# A helical minibinder against a Spirochaetaceae DUF86 protein

An arginine stands in the middle of the site on this DUF86 domain-containing protein from Spirochaetaceae. It has a largely nonpolar patch and a tryptophan to one side, and a run of acidic residues to the other. The 68-residue binder covers this surface with two helices.

Target: MHYNGVVQRKIAMLDDQLLQIEKHISSLSYEEFKDNWLLKSGAERALQVAVEIMIDIAERIIALNNAGPAESAAKAMEKLESLEIIKSAEPYRSMVKFRNIIVHEYEEIDPQIMWDLLQNRLDDFRAFRDELDQVK

Starting binder: RKEELEELSKDLGIALPFYIMYLKVLIDRLADAEEGDEELRQMIIQYIKDDIEIIKRMIKYAKEIISQ

This is the structural model for those sequences.
Amino acid sequence: MHYNGVVQRKIAMLDDQLLQIEKHISSLSYEEFKDNWLLKSGAERALQVAVEIMIDIAERIIALNNAGPAESAAKAMEKLESLEIIKSAEPYRSMVKFRNIIVHEYEEIDPQIMWDLLQNRLDDFRAFRDELDQVK
Amino acid sequence: RKEELEELSKDLGIALPFYIMYLKVLIDRLADAEEGDEELRQMIIQYIKDDIEIIKRMIKYAKEIISQ
Repeated sequence: MHYNGVVQRKIAMLDDQLLQIEKHISSLSYEEFKDNWLLKSGAERALQVAVEIMIDIAERIIALNNAGPAESAAKAMEKLESLEIIKSAEPYRSMVKFRNIIVHEYEEIDPQIMWDLLQNRLDDFRAFRDELDQVK
Repeated sequence: RKEELEELSKDLGIALPFYIMYLKVLIDRLADAEEGDEELRQMIIQYIKDDIEIIKRMIKYAKEIISQ
């Protein structure tokens, strides 16, 4: 499967977003982070941006394969799995569902949970990119 | 005072660009959404409106600190 230039540009956007998160948020101390509403709000948005780019990439690849639009972002990850573009819909499906929780959360998400995601789970986005590169 | 302004400058410089990037990504998704998928389009529009409201709150917060 050969990806077009639009998909390649969105993959580059994802990589840049991860670098920005690492440069500006992952470098903070937890003490600087936990009680600062601007930094916590920015971190939530940073993760939402990364997930949104991942969804956009998935939707464009599904369209390139003439597989029809997915009913939801979570279903888009399942469709990539069924097309054998990725080995498994997890952890990507869970990342999408977590983004939905962030968007609809009335109360602030636990700063410790946000911090752990920012420190330890950014590589899931890179794994997504790596799987796409295998199909080329 | 000076410390508060320095903290505002640093924190805003980190947070605001992510909000602007989210807005850009959402607008791109809205432009690409199919005409017949009205539910998706309205959801994206609501996300854009929510993002803008938080940006407005950040600006208001900055104005309050500057005016102290």

All structures and effects described here are computed, and none has been confirmed by experiment. Each mutant is built on, and compared with, the incumbent, meaning the best design up to that point. Residues belong to the binder unless marked as the target's.

## The middle of helix 1

F18→H/Y22→T/V25→I is flagged as probably far looser than the incumbent, which is the starting design. F18 normally lies among target Q17, Q20, I21, I25, R45 and A46, with Y22 along target R45, Q48, V49 and E52, and V25 against target E52 and I53. The mutant has no reliable placement. A more polar ring at 18 and a short side chain at 22 plausibly give up too much nonpolar surface.

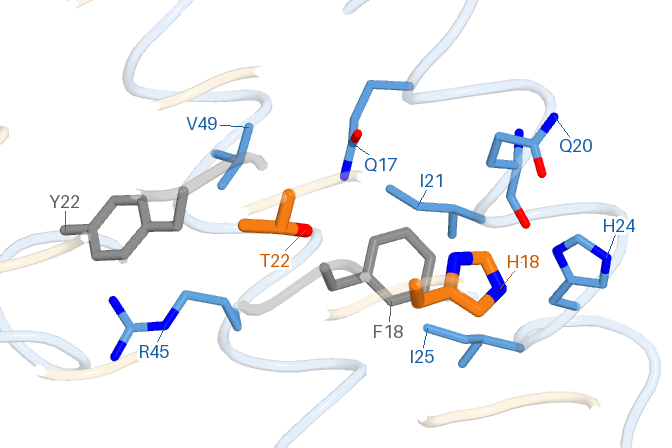
F18→H and Y22→T near target Q17, I21, I25, R45 and V49, with old side chains in gray, new ones in orange and target residues in blue. Each close-up shows one of several predicted models, with close polar atoms joined by dashes; the text follows the consensus of the predictions, so the two can differ.

In the modelled complex, the I14→V/Y22→F/D32→I mutant binds far less favorably than the incumbent. No dependable pose emerges. The substitutions shorten the side chain touching target H24 and L39, remove the hydroxyl at 22, and take away the charge that pairs with target R60. Any of these could contribute.

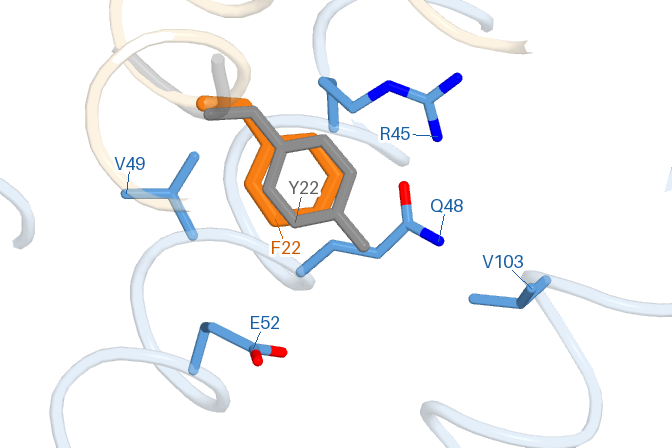
Y22→F, overlaid on the incumbent's pose, near target R45, Q48, V49 and E52.

There is reason to expect that M21→K/I54→F makes binding much stronger. M21 touches only target V49. Lysine keeps that contact and lies along target Q17, while its amine hydrogen-bonds to Q17 and forms a salt bridge with target D16. On helix 2, F54 rests on target R45, which I54 only grazes. Both changes may help, although F18 loses touch with target I21. This mutant becomes the incumbent.

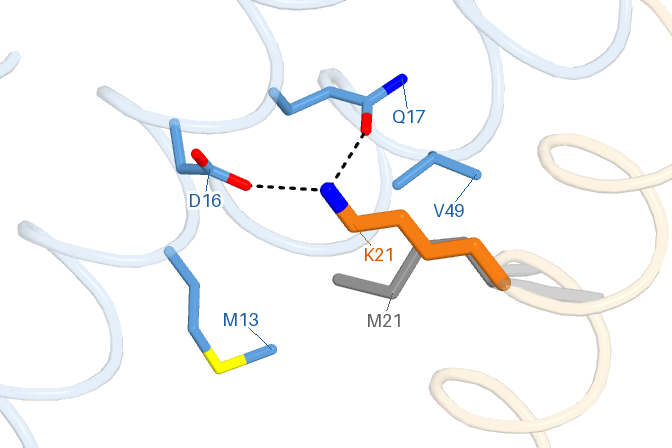
M21→K near target M13, D16, Q17 and V49.

Here F18→E/Y22→F/R57→K sharply lowers predicted binding. The mutant's position on the target is unresolved. R57 merely brushes target W37, so the likelier cost is a carboxylate placed where F18 meets target I25 and A46, perhaps along with the missing hydroxyl at 22.

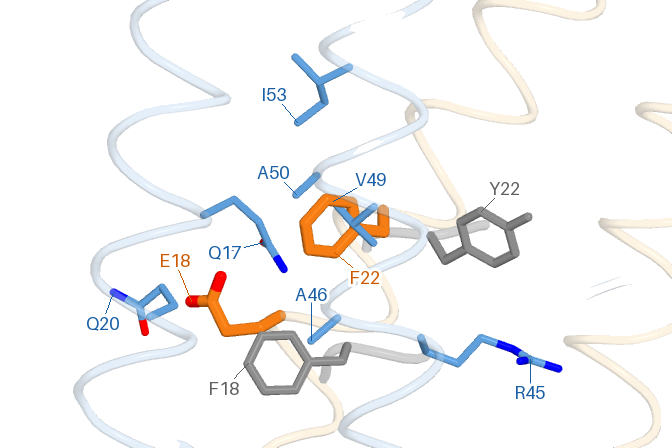
Y22→F and F18→E, overlaid on the incumbent's pose, near target Q17, Q20, R45, A46 and V49.

## Around target S41 and the acidic end

Modelled binding under Y19→I/Y61→N is impaired. Isoleucine still touches target R45 but loses the packing and hydrogen bond that Y19 makes with target S41. N61 keeps target W37 and lets go of target L38. F18 regains target I21, but the salt bridge between binder K10 and target E32 disappears. Both substituted positions seem to cover the target less well.

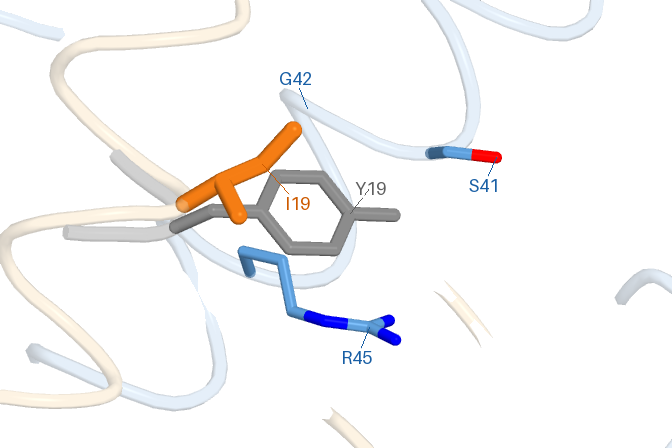
Y19→I near target S41, G42 and R45.

I14→V/R29→L/F54→L is flagged as probably much looser than the incumbent. It cannot be placed with confidence. R29 forms salt bridges with target E52 and E59 and lies against target D56, an acidic setting that leucine should suit poorly. The side chains that meet target L39 and R45, at 14 and 54, also shrink.

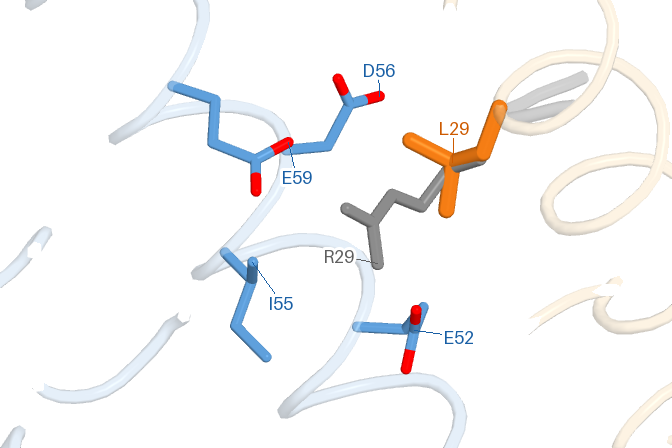
R29→L, overlaid on the incumbent's pose, near target E52, I55, D56 and E59.

In the computed complex, the K21→R/Y22→R/Y47→E mutant binds less favorably. R21 keeps the polar links to target D16 and Q17 but loses lysine's packing against Q17 and target V49. R22 pairs with target E52 and hydrogen-bonds to target Q48, yet sits near the positive charges of target R45 and R99. E47 trades contact with target V103 for a salt bridge to R99, close to the like-charged E52. Binder V25, L26 and R29 all stop packing against E52. The new ion pairs apparently do not repay the repulsion and lost packing.

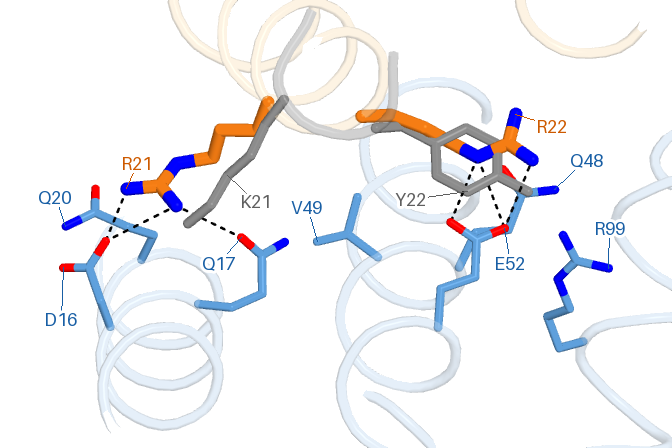
Y22→R and K21→R near target D16, Q17, Q48, V49, E52 and R99.

## The nonpolar patch and its edges

L12→T/F18→L is expected to make binding much weaker. No trustworthy arrangement is found. L12 touches target L38, and threonine is shorter and less suited to a helix. Leucine keeps position 18 hydrophobic but may be unable to span target Q17, Q20, I25 and A46 as the ring does.

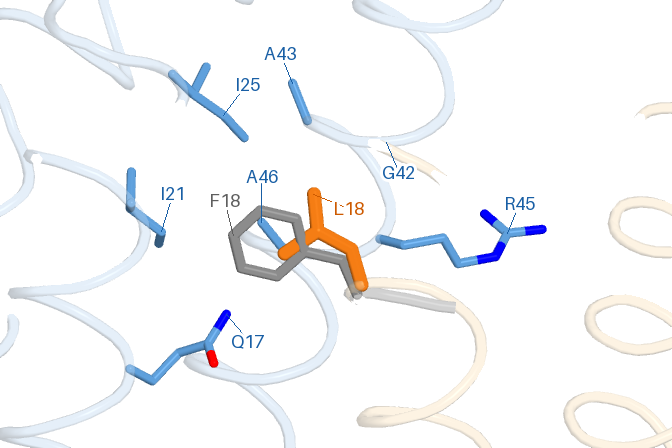
F18→L, overlaid on the incumbent's pose, near target Q17, I21, I25, G42 and A46.

Here D11→F/A15→P/F18→E greatly lowers predicted binding. The pose is undetermined, and each substitution carries a risk. Phenylalanine cannot make D11's hydrogen bond to target N36, proline may break the helix where A15 touches target L38, and glutamate again puts a charge at 18.

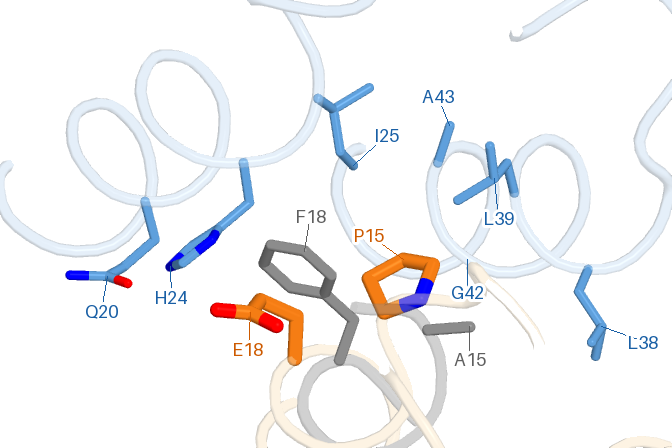
F18→E and A15→P, overlaid on the incumbent's pose, near target H24, I25, L38, L39 and G42.

Under K21→M/Y61→H, predicted binding is impaired. Restoring methionine leaves only the contact with target V49 and removes the links to target D16 and Q17. H61 still meets target W37 and L38, as tyrosine does. The contacts therefore point to the loss of lysine, although the smaller ring at 61 may share the cost.

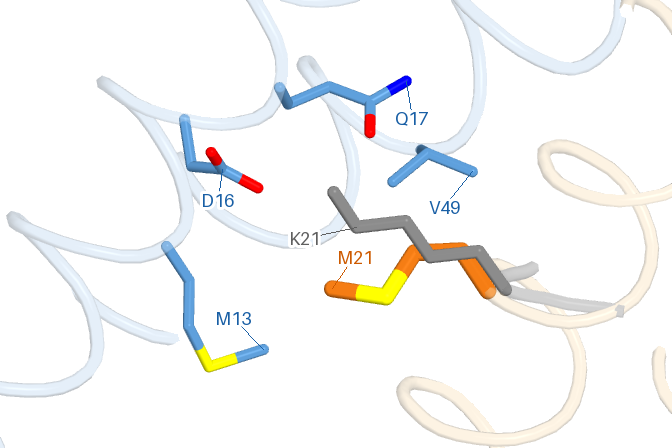
K21→M near target M13, D16, Q17 and V49.

Y19→W/R29→L/Y47→F is flagged as probably far looser. The model finds no convincing fit. Tryptophan may be too bulky where Y19 meets target S41 and R45, and leucine again removes the salt bridges to target E52 and E59. The change at 47, beside target V103, removes only a hydroxyl.

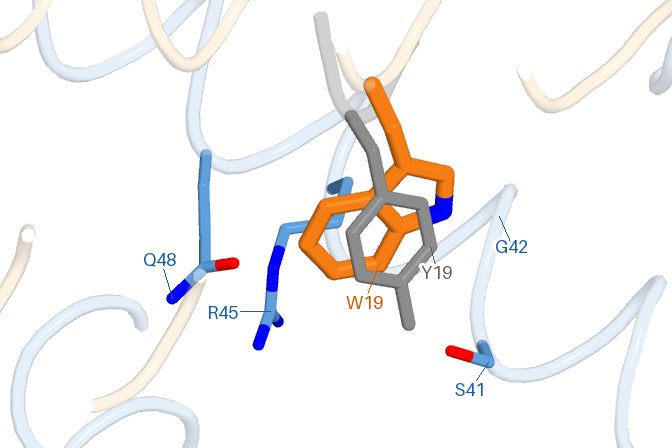
Y19→W, overlaid on the incumbent's pose, near target S41, G42, R45 and Q48.

In the modelled complex, the F18→L/Y61→N mutant binds much less favorably. Its placement is uncertain. Rings are lost both beside target I25 and A46 and beside target W37 and L38. The earlier mutant with N61 holds a pose, whereas neither with L18 does, which suggests that position 18 is the larger problem.

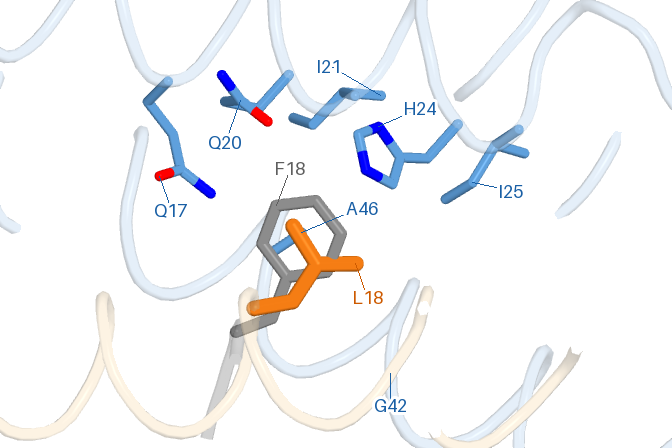
F18→L near target Q17, Q20, I21, H24, I25 and A46.

## The ends and flanks of the interface

There is reason to expect that D32→E/I48→K makes binding weaker. The longer acid keeps its salt bridge to target R60 but comes near the negative charge of target D56. Position 48 has no lasting target contact with either side chain. Elsewhere, K10 loses its salt bridge to target E32, Y47 moves from target V103 to R45, and F18 and F54 pick up target R45 and W37, respectively. Repulsion may contribute, but the contacts give no clear cause.

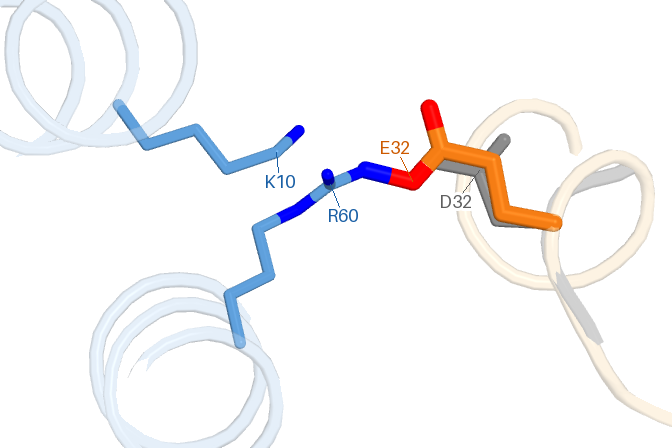
D32→E near target K10 and R60.

Here L8→I/I14→A/Y22→K steeply lowers computed binding. The binder has no well-defined position. L8 makes no consistent target contact, so the other substitutions are likelier causes. Alanine offers target L39 little surface, and lysine replaces a ring with a positive charge next to target R45.

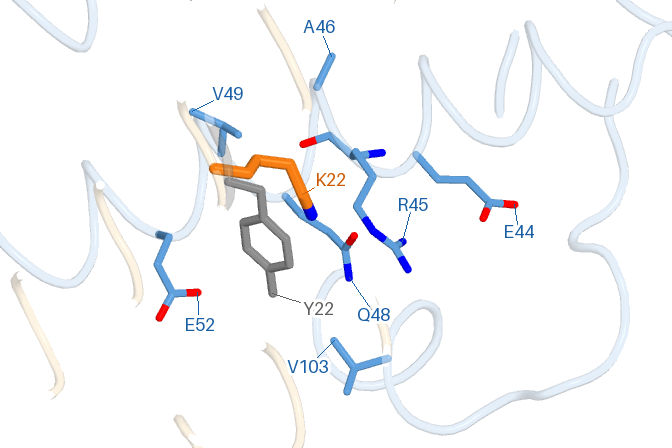
Y22→K, overlaid on the incumbent's pose, near target R45, Q48, V49 and E52.

Predicted binding under L12→K/F18→M/R29→L is severely impaired. The binder adopts a different pose. M18 lies against target P69, A70 and E71, L29 meets target V6, R60 and L64, and K12 has no stable partner. Losing both the ring at 18 and the charge at 29 probably leaves too little to favor the original placement.

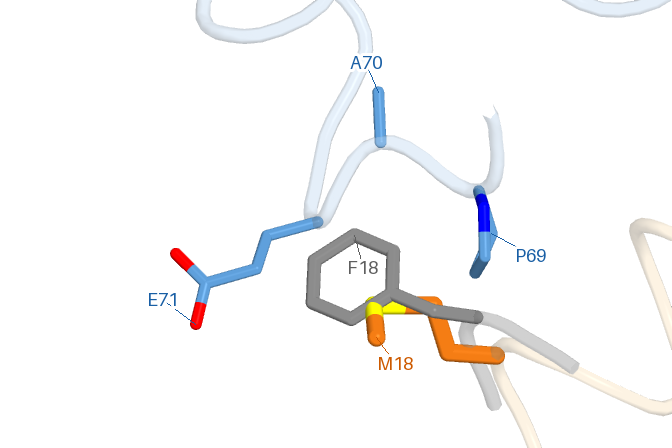
F18→M, with the incumbent overlaid on the mutant's pose, near target P69, A70 and E71.

A15→G/L26→I/D50→E is flagged as probably much looser. No credible pose results. Glycine removes the methyl group touching target L38 and tends to destabilize helices, while isoleucine changes the shape presented to target E52. D50 is only marginally in contact with target R45 and V103, so the effect of lengthening it is hard to judge.

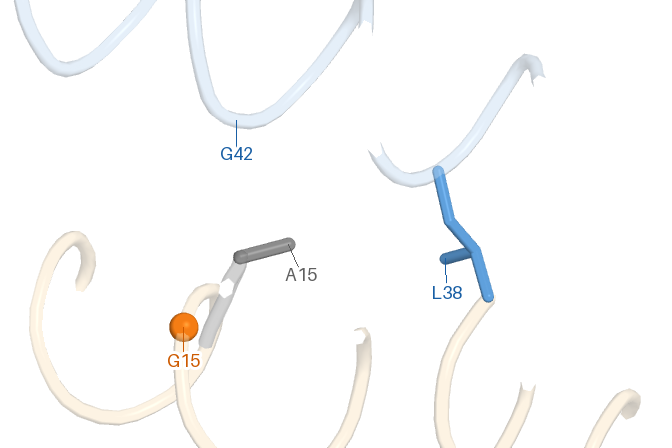
A15→G, overlaid on the incumbent's pose, near target L38 and G42.

## Beside target G42

In the computed complex, the L12→F/Y19→H/D28→E mutant binds more favorably. Histidine keeps tyrosine's hydrogen bond to target S41 and its packing against S41 and target R45. E28 retains the salt bridge to target K10 without sitting close to target D56, while F12 gives up the contact with target L38.

Nearby, F18 gains target G42, Y22 hydrogen-bonds to target Q48, and D51 lies against R45. F54 leaves R45, and L26 and R29 no longer pack against target E52. Reduced repulsion and a closer fit around the smaller ring are plausible reasons, though no substitution is isolated. This mutant becomes the incumbent.

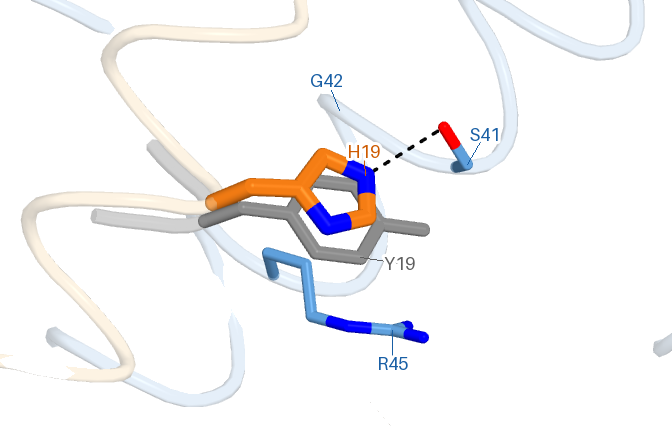
Y19→H near target S41, G42 and R45.

F18→Q/M58→F is expected to make binding much weaker. Glutamine hydrogen-bonds to target Q17 and still touches target G42 and A46, but loses the ring's contacts with target Q20, I21, H24 and I25. F58 keeps target L38 and loses target W37, and D51 no longer packs against target R45. The new hydrogen bond seems a poor exchange for so much buried surface.

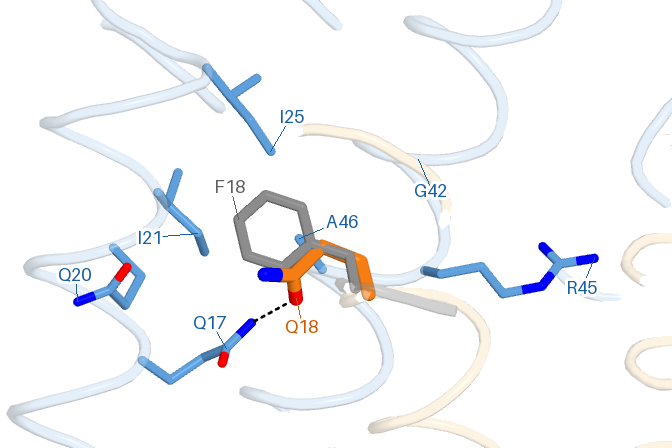
F18→Q near target Q17, Q20, I21, I25, G42 and A46.

## What the target favors

The best design overall carries L12→F/Y19→H/M21→K/D28→E/I54→F. It has a confidently modelled interface and is predicted to bind far better than the start.

Final binder: RKEELEELSKDFGIALPFHIKYLKVLIERLADAEEGDEELRQMIIQYIKDDIEFIKRMIKYAKEIISQ

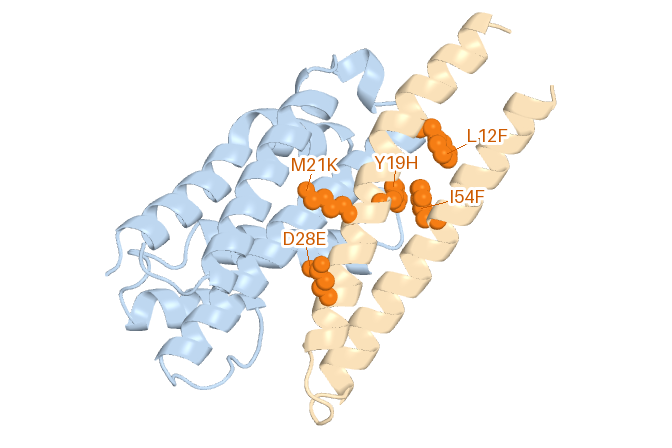
The whole final complex, with the target in pale blue, the binder in pale orange and side chains that differ from the start as orange spheres.

Every mutant combines substitutions, so preferences at single positions are inferences. The predictions most consistently favor phenylalanine at 18, covering the patch around target I21, I25, G42 and A46. Every mutant with H, E, L, M or Q there fares far worse. They also favor tyrosine at 22, along target R45, Q48 and V49, and a modest hydrogen-bonding ring such as histidine at 19, facing target S41.

Around this center, the predictions favor complementary charges: lysine at 21 for target D16 and Q17, glutamate at 28 for target K10, arginine at 29 for target E52 and E59, and aspartate at 32 and 51 for target R60 and R45. At the other end, F54, M58 and Y61 cover target W37, while I14 and A15 provide nonpolar contact with target L39 and L38.

The predictions argue against replacing the rings at 18 and 22, removing the charge at 29, shrinking 14, and putting glycine or proline at 15. They also disfavor new polar contacts that cost packing or bring like charges together, especially near target R45, R99 and D56.